# Mutations in a minibinder against a helix-turn-helix protein

The site on this helix-turn-helix domain-containing protein posed a mixed chemical problem. Apolar side chains lay beside charged residues and glycine-containing loops, so a binder had to cover hydrophobic surface while accommodating polar groups. All structures and binding outcomes here were computed, and none was measured experimentally.

Target sequence: MEVSMELNPVFARRLYLALLVEHTERPNVPRLIEQTGWPRRTIQDVLKALPGIGIELTFIQDGKRHNDGYYKLSDWGPFDLQWVENREKDLITSVAC

Starting minibinder, 83 residues: QKRFLAEGMTAEEFIEIVKEAMKEVKERKGKKFERYYKSLEAFLKYLEEALEEGDEEVILEAAQFFHGYGVSRLERLEEEENQ

Here is the predicted structure of the unmutated complex.
């Protein structure tokens, strides 16, 4: 799709998932899969990539089982939550392409 | 080239804006400013790698989400520091 040459799906995908982590209570991989419809591996890869654009993300383990816990977006880094929220529609459009 | 990061800006001009924001943050003290500086460092590295690969569009996309934000974030960090 040539319409979105200005929006790189990889970058938009990272910001969109970060927005979901911010807005989801106890955001874990299953809940993020439910909201996005994305494969588990994709969710995990995008979460791992967030520090690479300056977003501070941590996983808070609160049990002994594998993946017991949730992600916490500790800091949006160079981005503003309100600015990202205002562009949520653009992000959704970009990731659907 | 102040806070207008939108159309008409080159990728190199945006990278300089990020570097200038980093200088302003580095002058502040506190763990929140240190974390913000490290976040900008990662972002700058991402942008510089994109520039080396000729991906100007990626840089200009990122600029759309940065515009106006750096100043607002610095002000918020200063407010939190004073609490």
């Amino acid at each position: 799709m040539e319409v979105s040459m200005e929006l790189n799906p990889v970058f938009a995908r990272r910001l969109y998932l970060a927005l979901l982590v911010e807005h989801t209570e106890r955001p874990n991989v299953p809940r993020l899969i439910e909201q996005t419809g994305w494969p588990r591996r994709t969710i995990q890869d995008v979460l791992k990539a967030l520090p690479g654009i300056g977003i501070e993300l941590t996983f808070i383990q609160d049990g002994k089982r594998h993946n017991d816990g949730y992600y916490k977006l500790s800091d949006w880094g160079p981005f503003d939550l309100q600015w990202v929220e205002n562009r949520e529609k653009d992000l959704i459009t970009s990731v659907a392409c | 080239q102040k806070r207008f990061l939108a159309e008409g800006m080159t990728a190199e001009e945006f990278i300089e804006i990020v570097k200038e924001a980093m200088k302003e943050v580095k002058e502040r003290k506190g763990k929140k400013f240190e974390r913000y500086y490290k976040s900008l460092e990662a972002f700058l590295k991402y942008l510089e790698e994109a520039l080396e690969e000729g991906d100007e569009e990626v840089i200009l996309e990122a600029a759309q989400f940065f515009h106006g934000y750096g100043v607002s974030r610095l002000e918020r960090l200063e407010e939190e520091e004073n609490q």

Each variant was built on and compared with the reference, the best design up to that point. All mutations were in the binder.

## 1. R3N + E61Q

With R3N + E61Q installed, the design was predicted to be a superior binder and became the reference. Loop residue 3, previously without a steady contact, packed on target W83. In helix 3, Q61 kept the glutamate's hydrogen bond to the target N8 backbone and added one to the E6 backbone, though it left F11. An amide can donate hydrogen bonds where a carboxylate cannot, which may suit this loop, but neither mutation was tested alone.

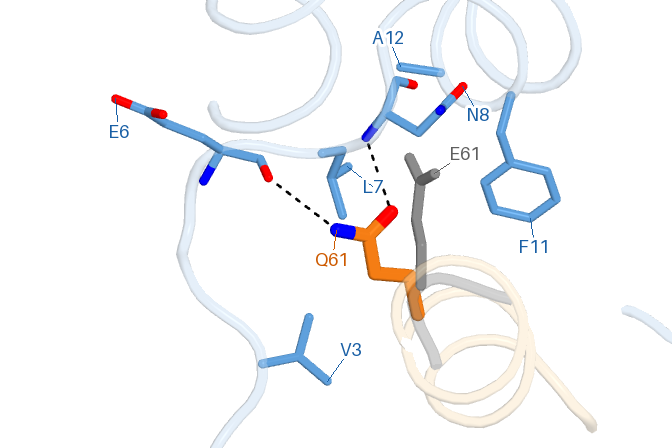
E61Q near target E6, L7, N8 and F11, with the old side chain gray, the new one orange and target residues blue. Here and below, any dashes link polar atoms that lie close in one sampled model; only those that persist from model to model count as bonds in the text.

## 2. L40W

In the presence of L40W, predicted binding was greatly diminished. L40, in helix 2, had packed on target P78, whereas the variant could not be placed reliably on the target. The indole was probably too bulky for this position.

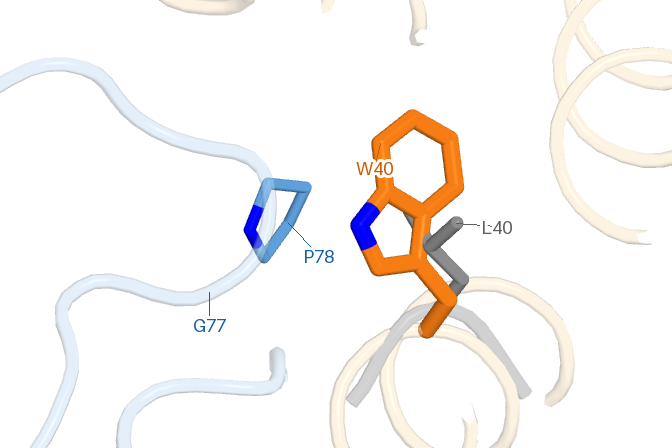
L40W beside target G77 and P78.

## 3. F65M

F65M pushed predicted binding sharply downward. F65, in helix 3, had packed against target L7, F11, L15, F79, V84 and R87, with a main-chain hydrogen bond to D80. Methionine yielded no dependable complex, suggesting that a flexible apolar chain could not replace the rigid ring.

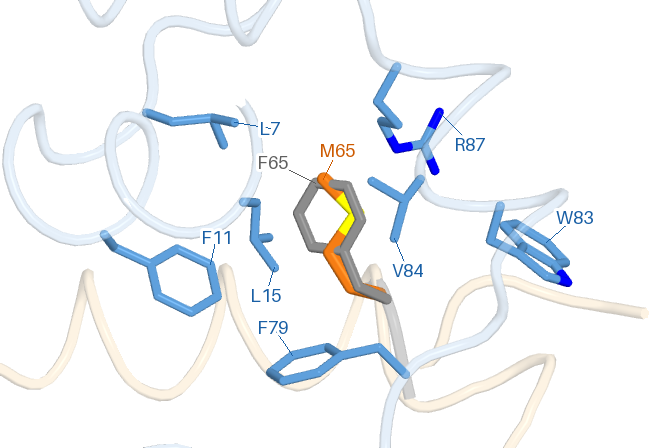
F65M among target L7, F11, L15, F79, V84 and R87.

## 4. V25A

For V25A, the prediction was reduced binding. Neither residue at this helix 1 position made a steady target contact. Binder R35 and Q64 gained contacts with target D75 and R87, respectively, so the interface did not explain the decline. Poorer packing within the binder was one possibility.

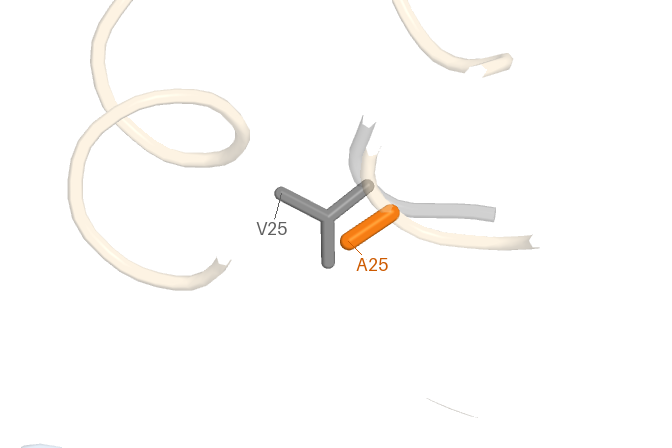
V25A, with no target residue close enough to be drawn.

## 5. Y46I

After Y46I, the binder was expected to hold the target far more loosely than the reference did. Y46, in helix 2, had rested on target F11 and I53, but the variant's binding mode was uncertain. A shorter, branched side chain presumably could not reproduce the ring's flat packing surface.

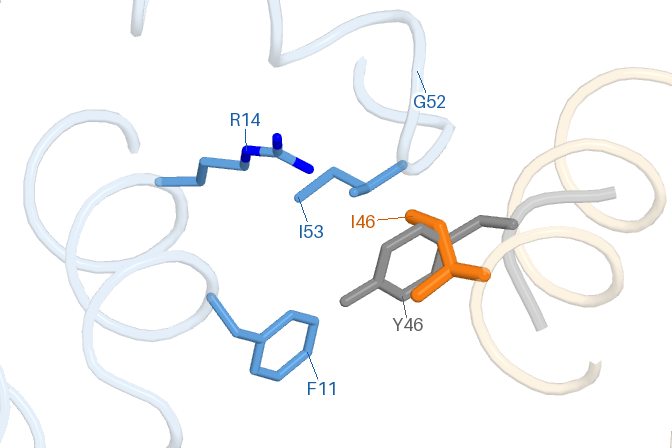
Y46I near target F11, R14, G52 and I53.

## 6. Y46F

With Y46F installed, the design was modelled as an inferior binder. Phenylalanine preserved the packing on target F11 and I53, while binder N3 lost contact with target W83. The milder penalty than for isoleucine suggested that the ring mattered most. The hydroxyl apparently helped too, although no hydrogen bond to the target accounted for this.

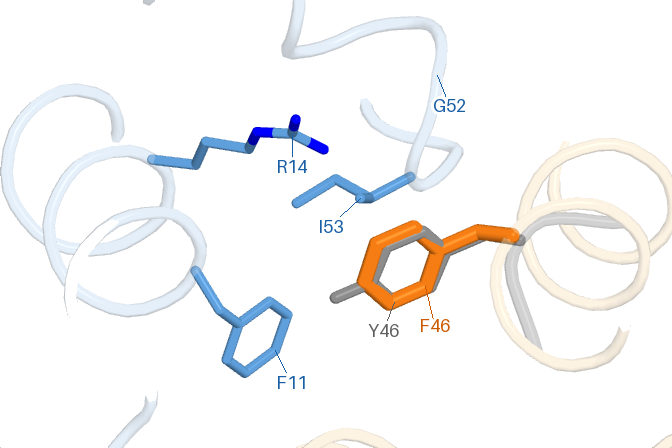
Y46F near target F11, R14, G52 and I53.

## 7. R76Q

In the presence of R76Q, predicted binding was enhanced, and this variant became the reference. The mutation removed a positive charge from helix 4, where neither residue engaged the target steadily. Binder V58 gained packing on target F11, while binder N3 lost target W83. Any benefit was probably indirect.

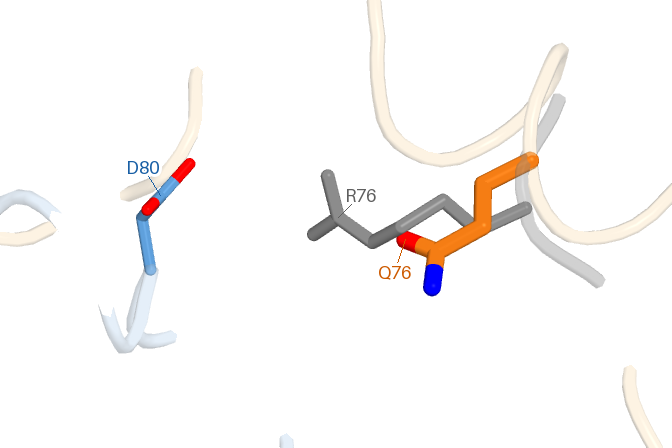
R76Q with target D80.

## 8. H67N

H67N moved predicted binding upward and was carried forward. In the loop after helix 3, histidine had hydrogen-bonded to the backbone of target G77 and P78. Asparagine bonded to that of G77 and F79 instead, retaining the main-chain bond to P78 and packing on P78, F79 and D80. Binder F65 also reached target W83. The compact amide may have matched the loop's backbone geometry better.

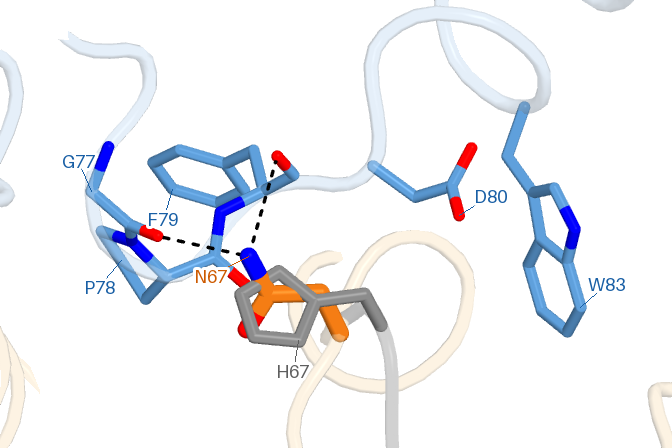
H67N against target G77, P78, F79, D80 and W83.

## 9. Q64E + F65K

For Q64E + F65K, the prediction was greatly reduced binding. In helix 3, Q64 had hydrogen-bonded to target R87 and F65 had occupied the adjoining hydrophobic patch. No reliable arrangement emerged for the variant. Placing a lysine charge among apolar residues was a plausible cause, but the mutations were not separated.

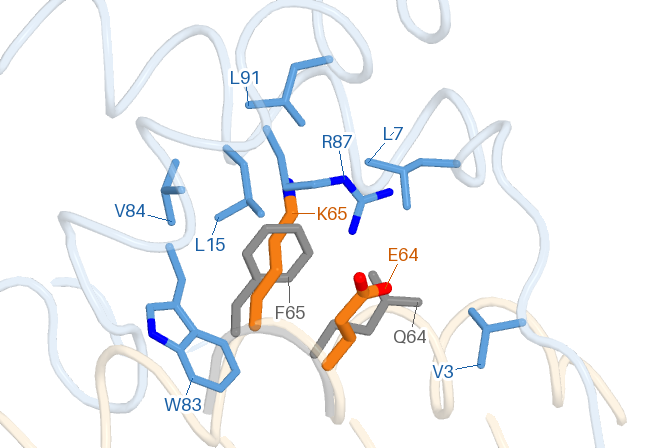
Q64E + F65K laid onto the earlier design's pose, near target L7, L15, W83, V84 and R87.

## 10. F65V

After F65V, the modelled hold on the target was much looser than that of the reference. Valine kept target F79, W83 and the main-chain bond to D80, but lost F11, L15, V84 and R87. Binder Q64 also gave up its bond to target R87 and packed on M5. Valine was probably too short to span the patch.

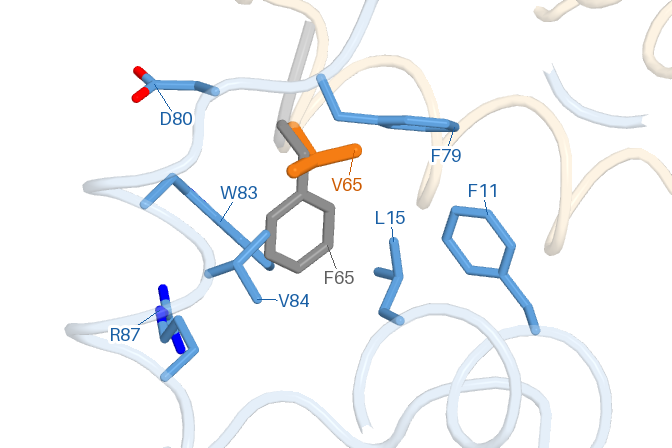
F65V among target F11, L15, F79, W83, V84 and R87.

## 11. N67I

With N67I installed, the design was predicted to be a weaker binder. Isoleucine preserved the packing on target P78, F79 and D80 and the main-chain bond to P78, but could not hydrogen-bond to G77 or F79. Together with H67N, this implied that well-placed polar groups mattered here beyond packing alone.

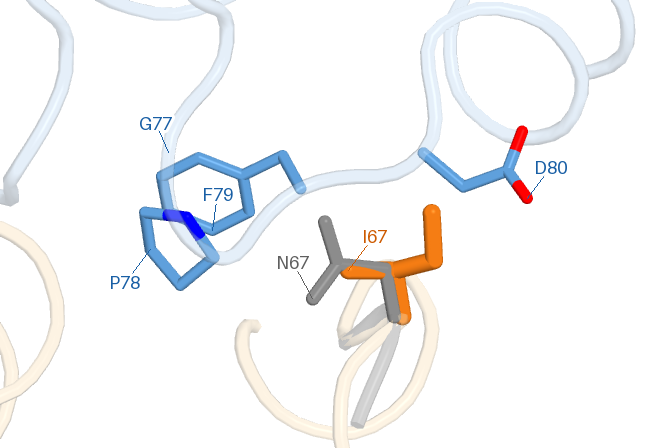
N67I against target G77, P78, F79 and D80.

## 12. A62E

In the presence of A62E, computed binding was strongly diminished. Both residues at this helix 3 position packed on target F11, but binder V58 lost its contact with that ring. A salt bridge between binder R73 and target D75 did not compensate. The larger, charged side chain probably crowded an apolar contact suited to a methyl group.

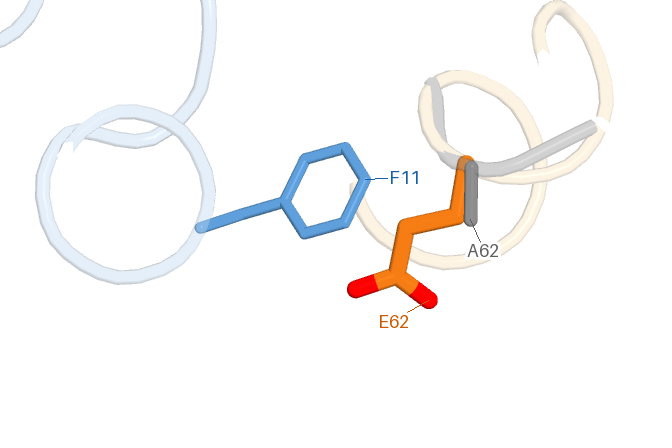
A62E beside target F11.

## 13. Q64M

Q64M left predicted binding essentially unmoved, and the reference was retained. Methionine exchanged the hydrogen bond to target R87 for packing on M5 and R87, while binder R73 formed a salt bridge with target D75. These changes may have offset one another, suggesting that this position tolerated either polar or apolar contact.

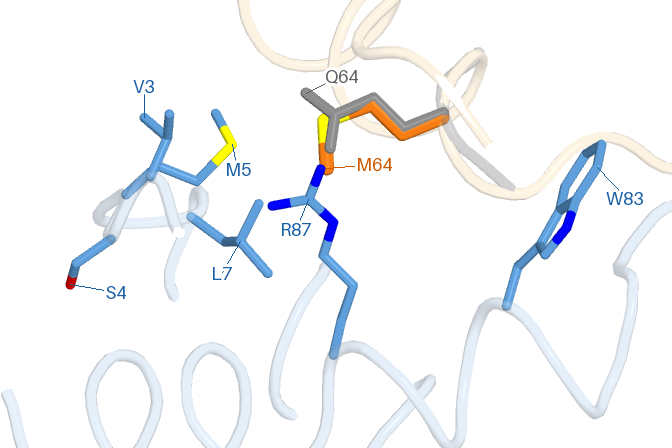
Q64M near target M5, L7, W83 and R87.

## 14. L40V + Y46F

For L40V + Y46F, the prediction was a large reduction in binding. The original helix 2 residues had covered target P78, F11 and I53, whereas the variant's placement was unresolved. Y46F alone had cost less on an earlier reference, so shortening L40 probably contributed, although L40V was not tested separately.

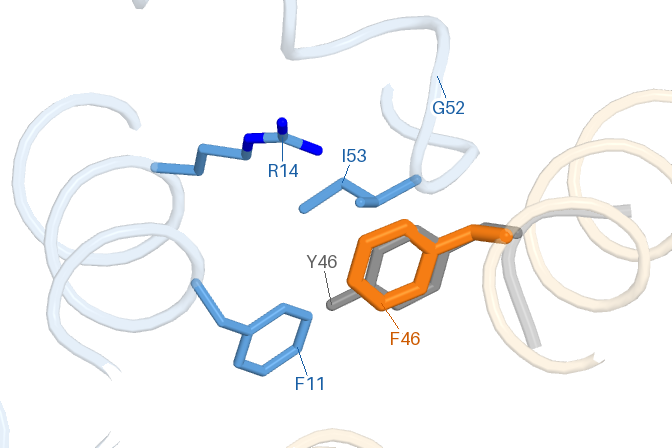
The Y46F mutation of this variant, near target F11, R14, G52 and I53.

## 15. R73K

After R73K, the binder was predicted to hold the target more tightly than the reference, which it replaced. R73, in helix 4, had only grazed target D75, and lysine made no steady contact. Binder R35 gained a hydrogen bond to the target S74 backbone. With the charge conserved, this rearrangement was a possible but unproven explanation.

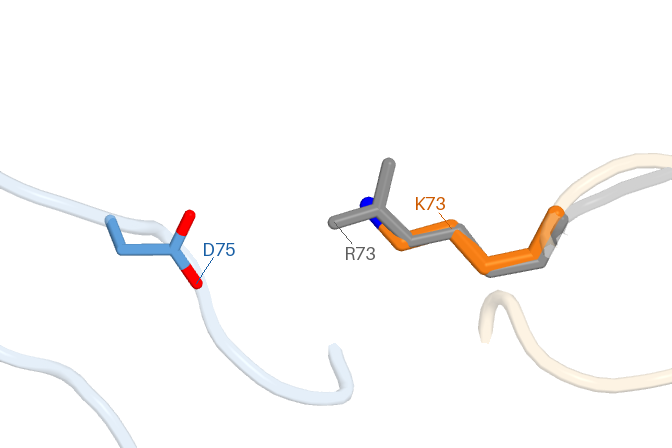
R73K with target D75.

## 16. F65Y

With F65Y installed, the design was modelled as a far inferior binder. Tyrosine kept target L15, F79 and R87 and reached L91, but lost L7, F11, W83, V84 and the main-chain bond to D80. Binder V58, Q61 and Q64 also lost contacts, despite a new salt bridge from binder K73 to target D75. The hydroxyl probably displaced the ring from a closely fitting apolar site.

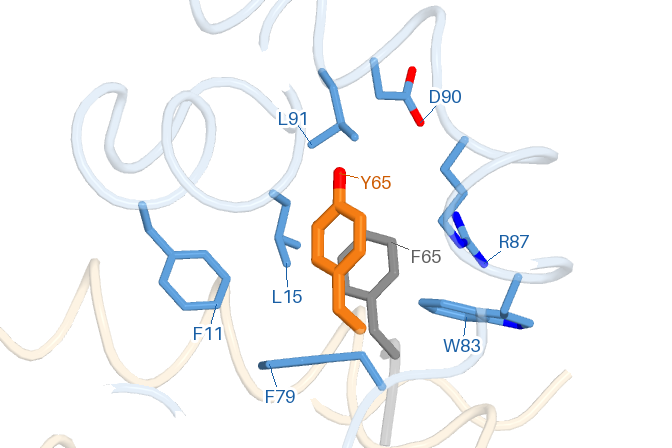
F65Y among target F11, L15, F79, W83, R87 and L91.

## 17. Y46R

In the presence of Y46R, predicted binding was severely diminished. The tyrosine had packed on target F11 and I53, while arginine gave no trustworthy complex. Loss of the aromatic ring was the likely cause, as with isoleucine, perhaps compounded by repulsion from nearby target R14.

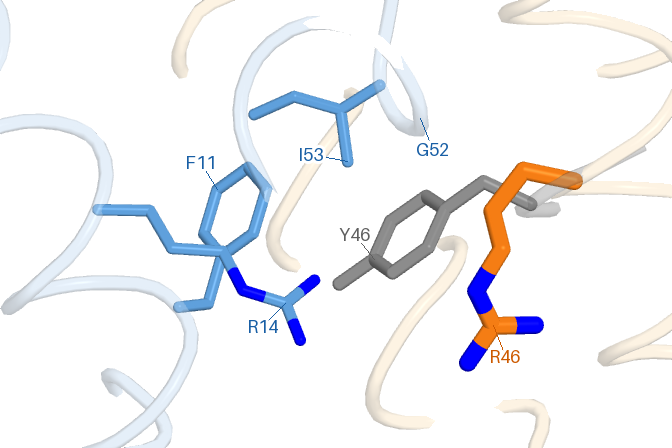
Y46R near target F11, R14, G52 and I53.

## Final design and requirements of the site

The best design, variant 15, carried R3N + E61Q + H67N + R73K + R76Q. It was predicted to bind far better than the starting design, with a confidently modelled interface.

Final sequence: QKNFLAEGMTAEEFIEIVKEAMKEVKERKGKKFERYYKSLEAFLKYLEEALEEGDEEVILQAAQFFNGYGVSKLEQLEEEENQ

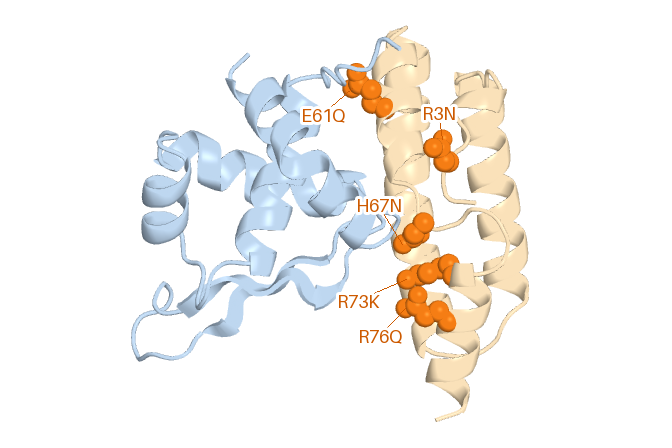
The final complex, with the target pale blue, the binder pale orange and side chains differing from the start shown as orange spheres.

The predictions favored a closely fitted apolar center. Binder position 65 called for phenylalanine against target F11, L15, F79 and their neighbors. Position 46 favored an aromatic ring over target F11 and I53, preferably tyrosine. Alanine suited position 62 against target F11, and leucine suited position 40 against target P78. Binder F43 and F66 also covered P78, but were never varied.

Around this center, the predictions favored neutral amides facing the target's loop backbones: asparagine at 67 and, less certainly because it arrived with R3N, glutamine at 61. Position 64 accepted glutamine or methionine. K73 and Q76 were preferred to arginines despite making no steady contact.

The changes to avoid were charge at binder positions 46 and 62, any tested replacement of F65, tryptophan at 40, an apolar side chain at 67, and trimming V25 to alanine away from the interface.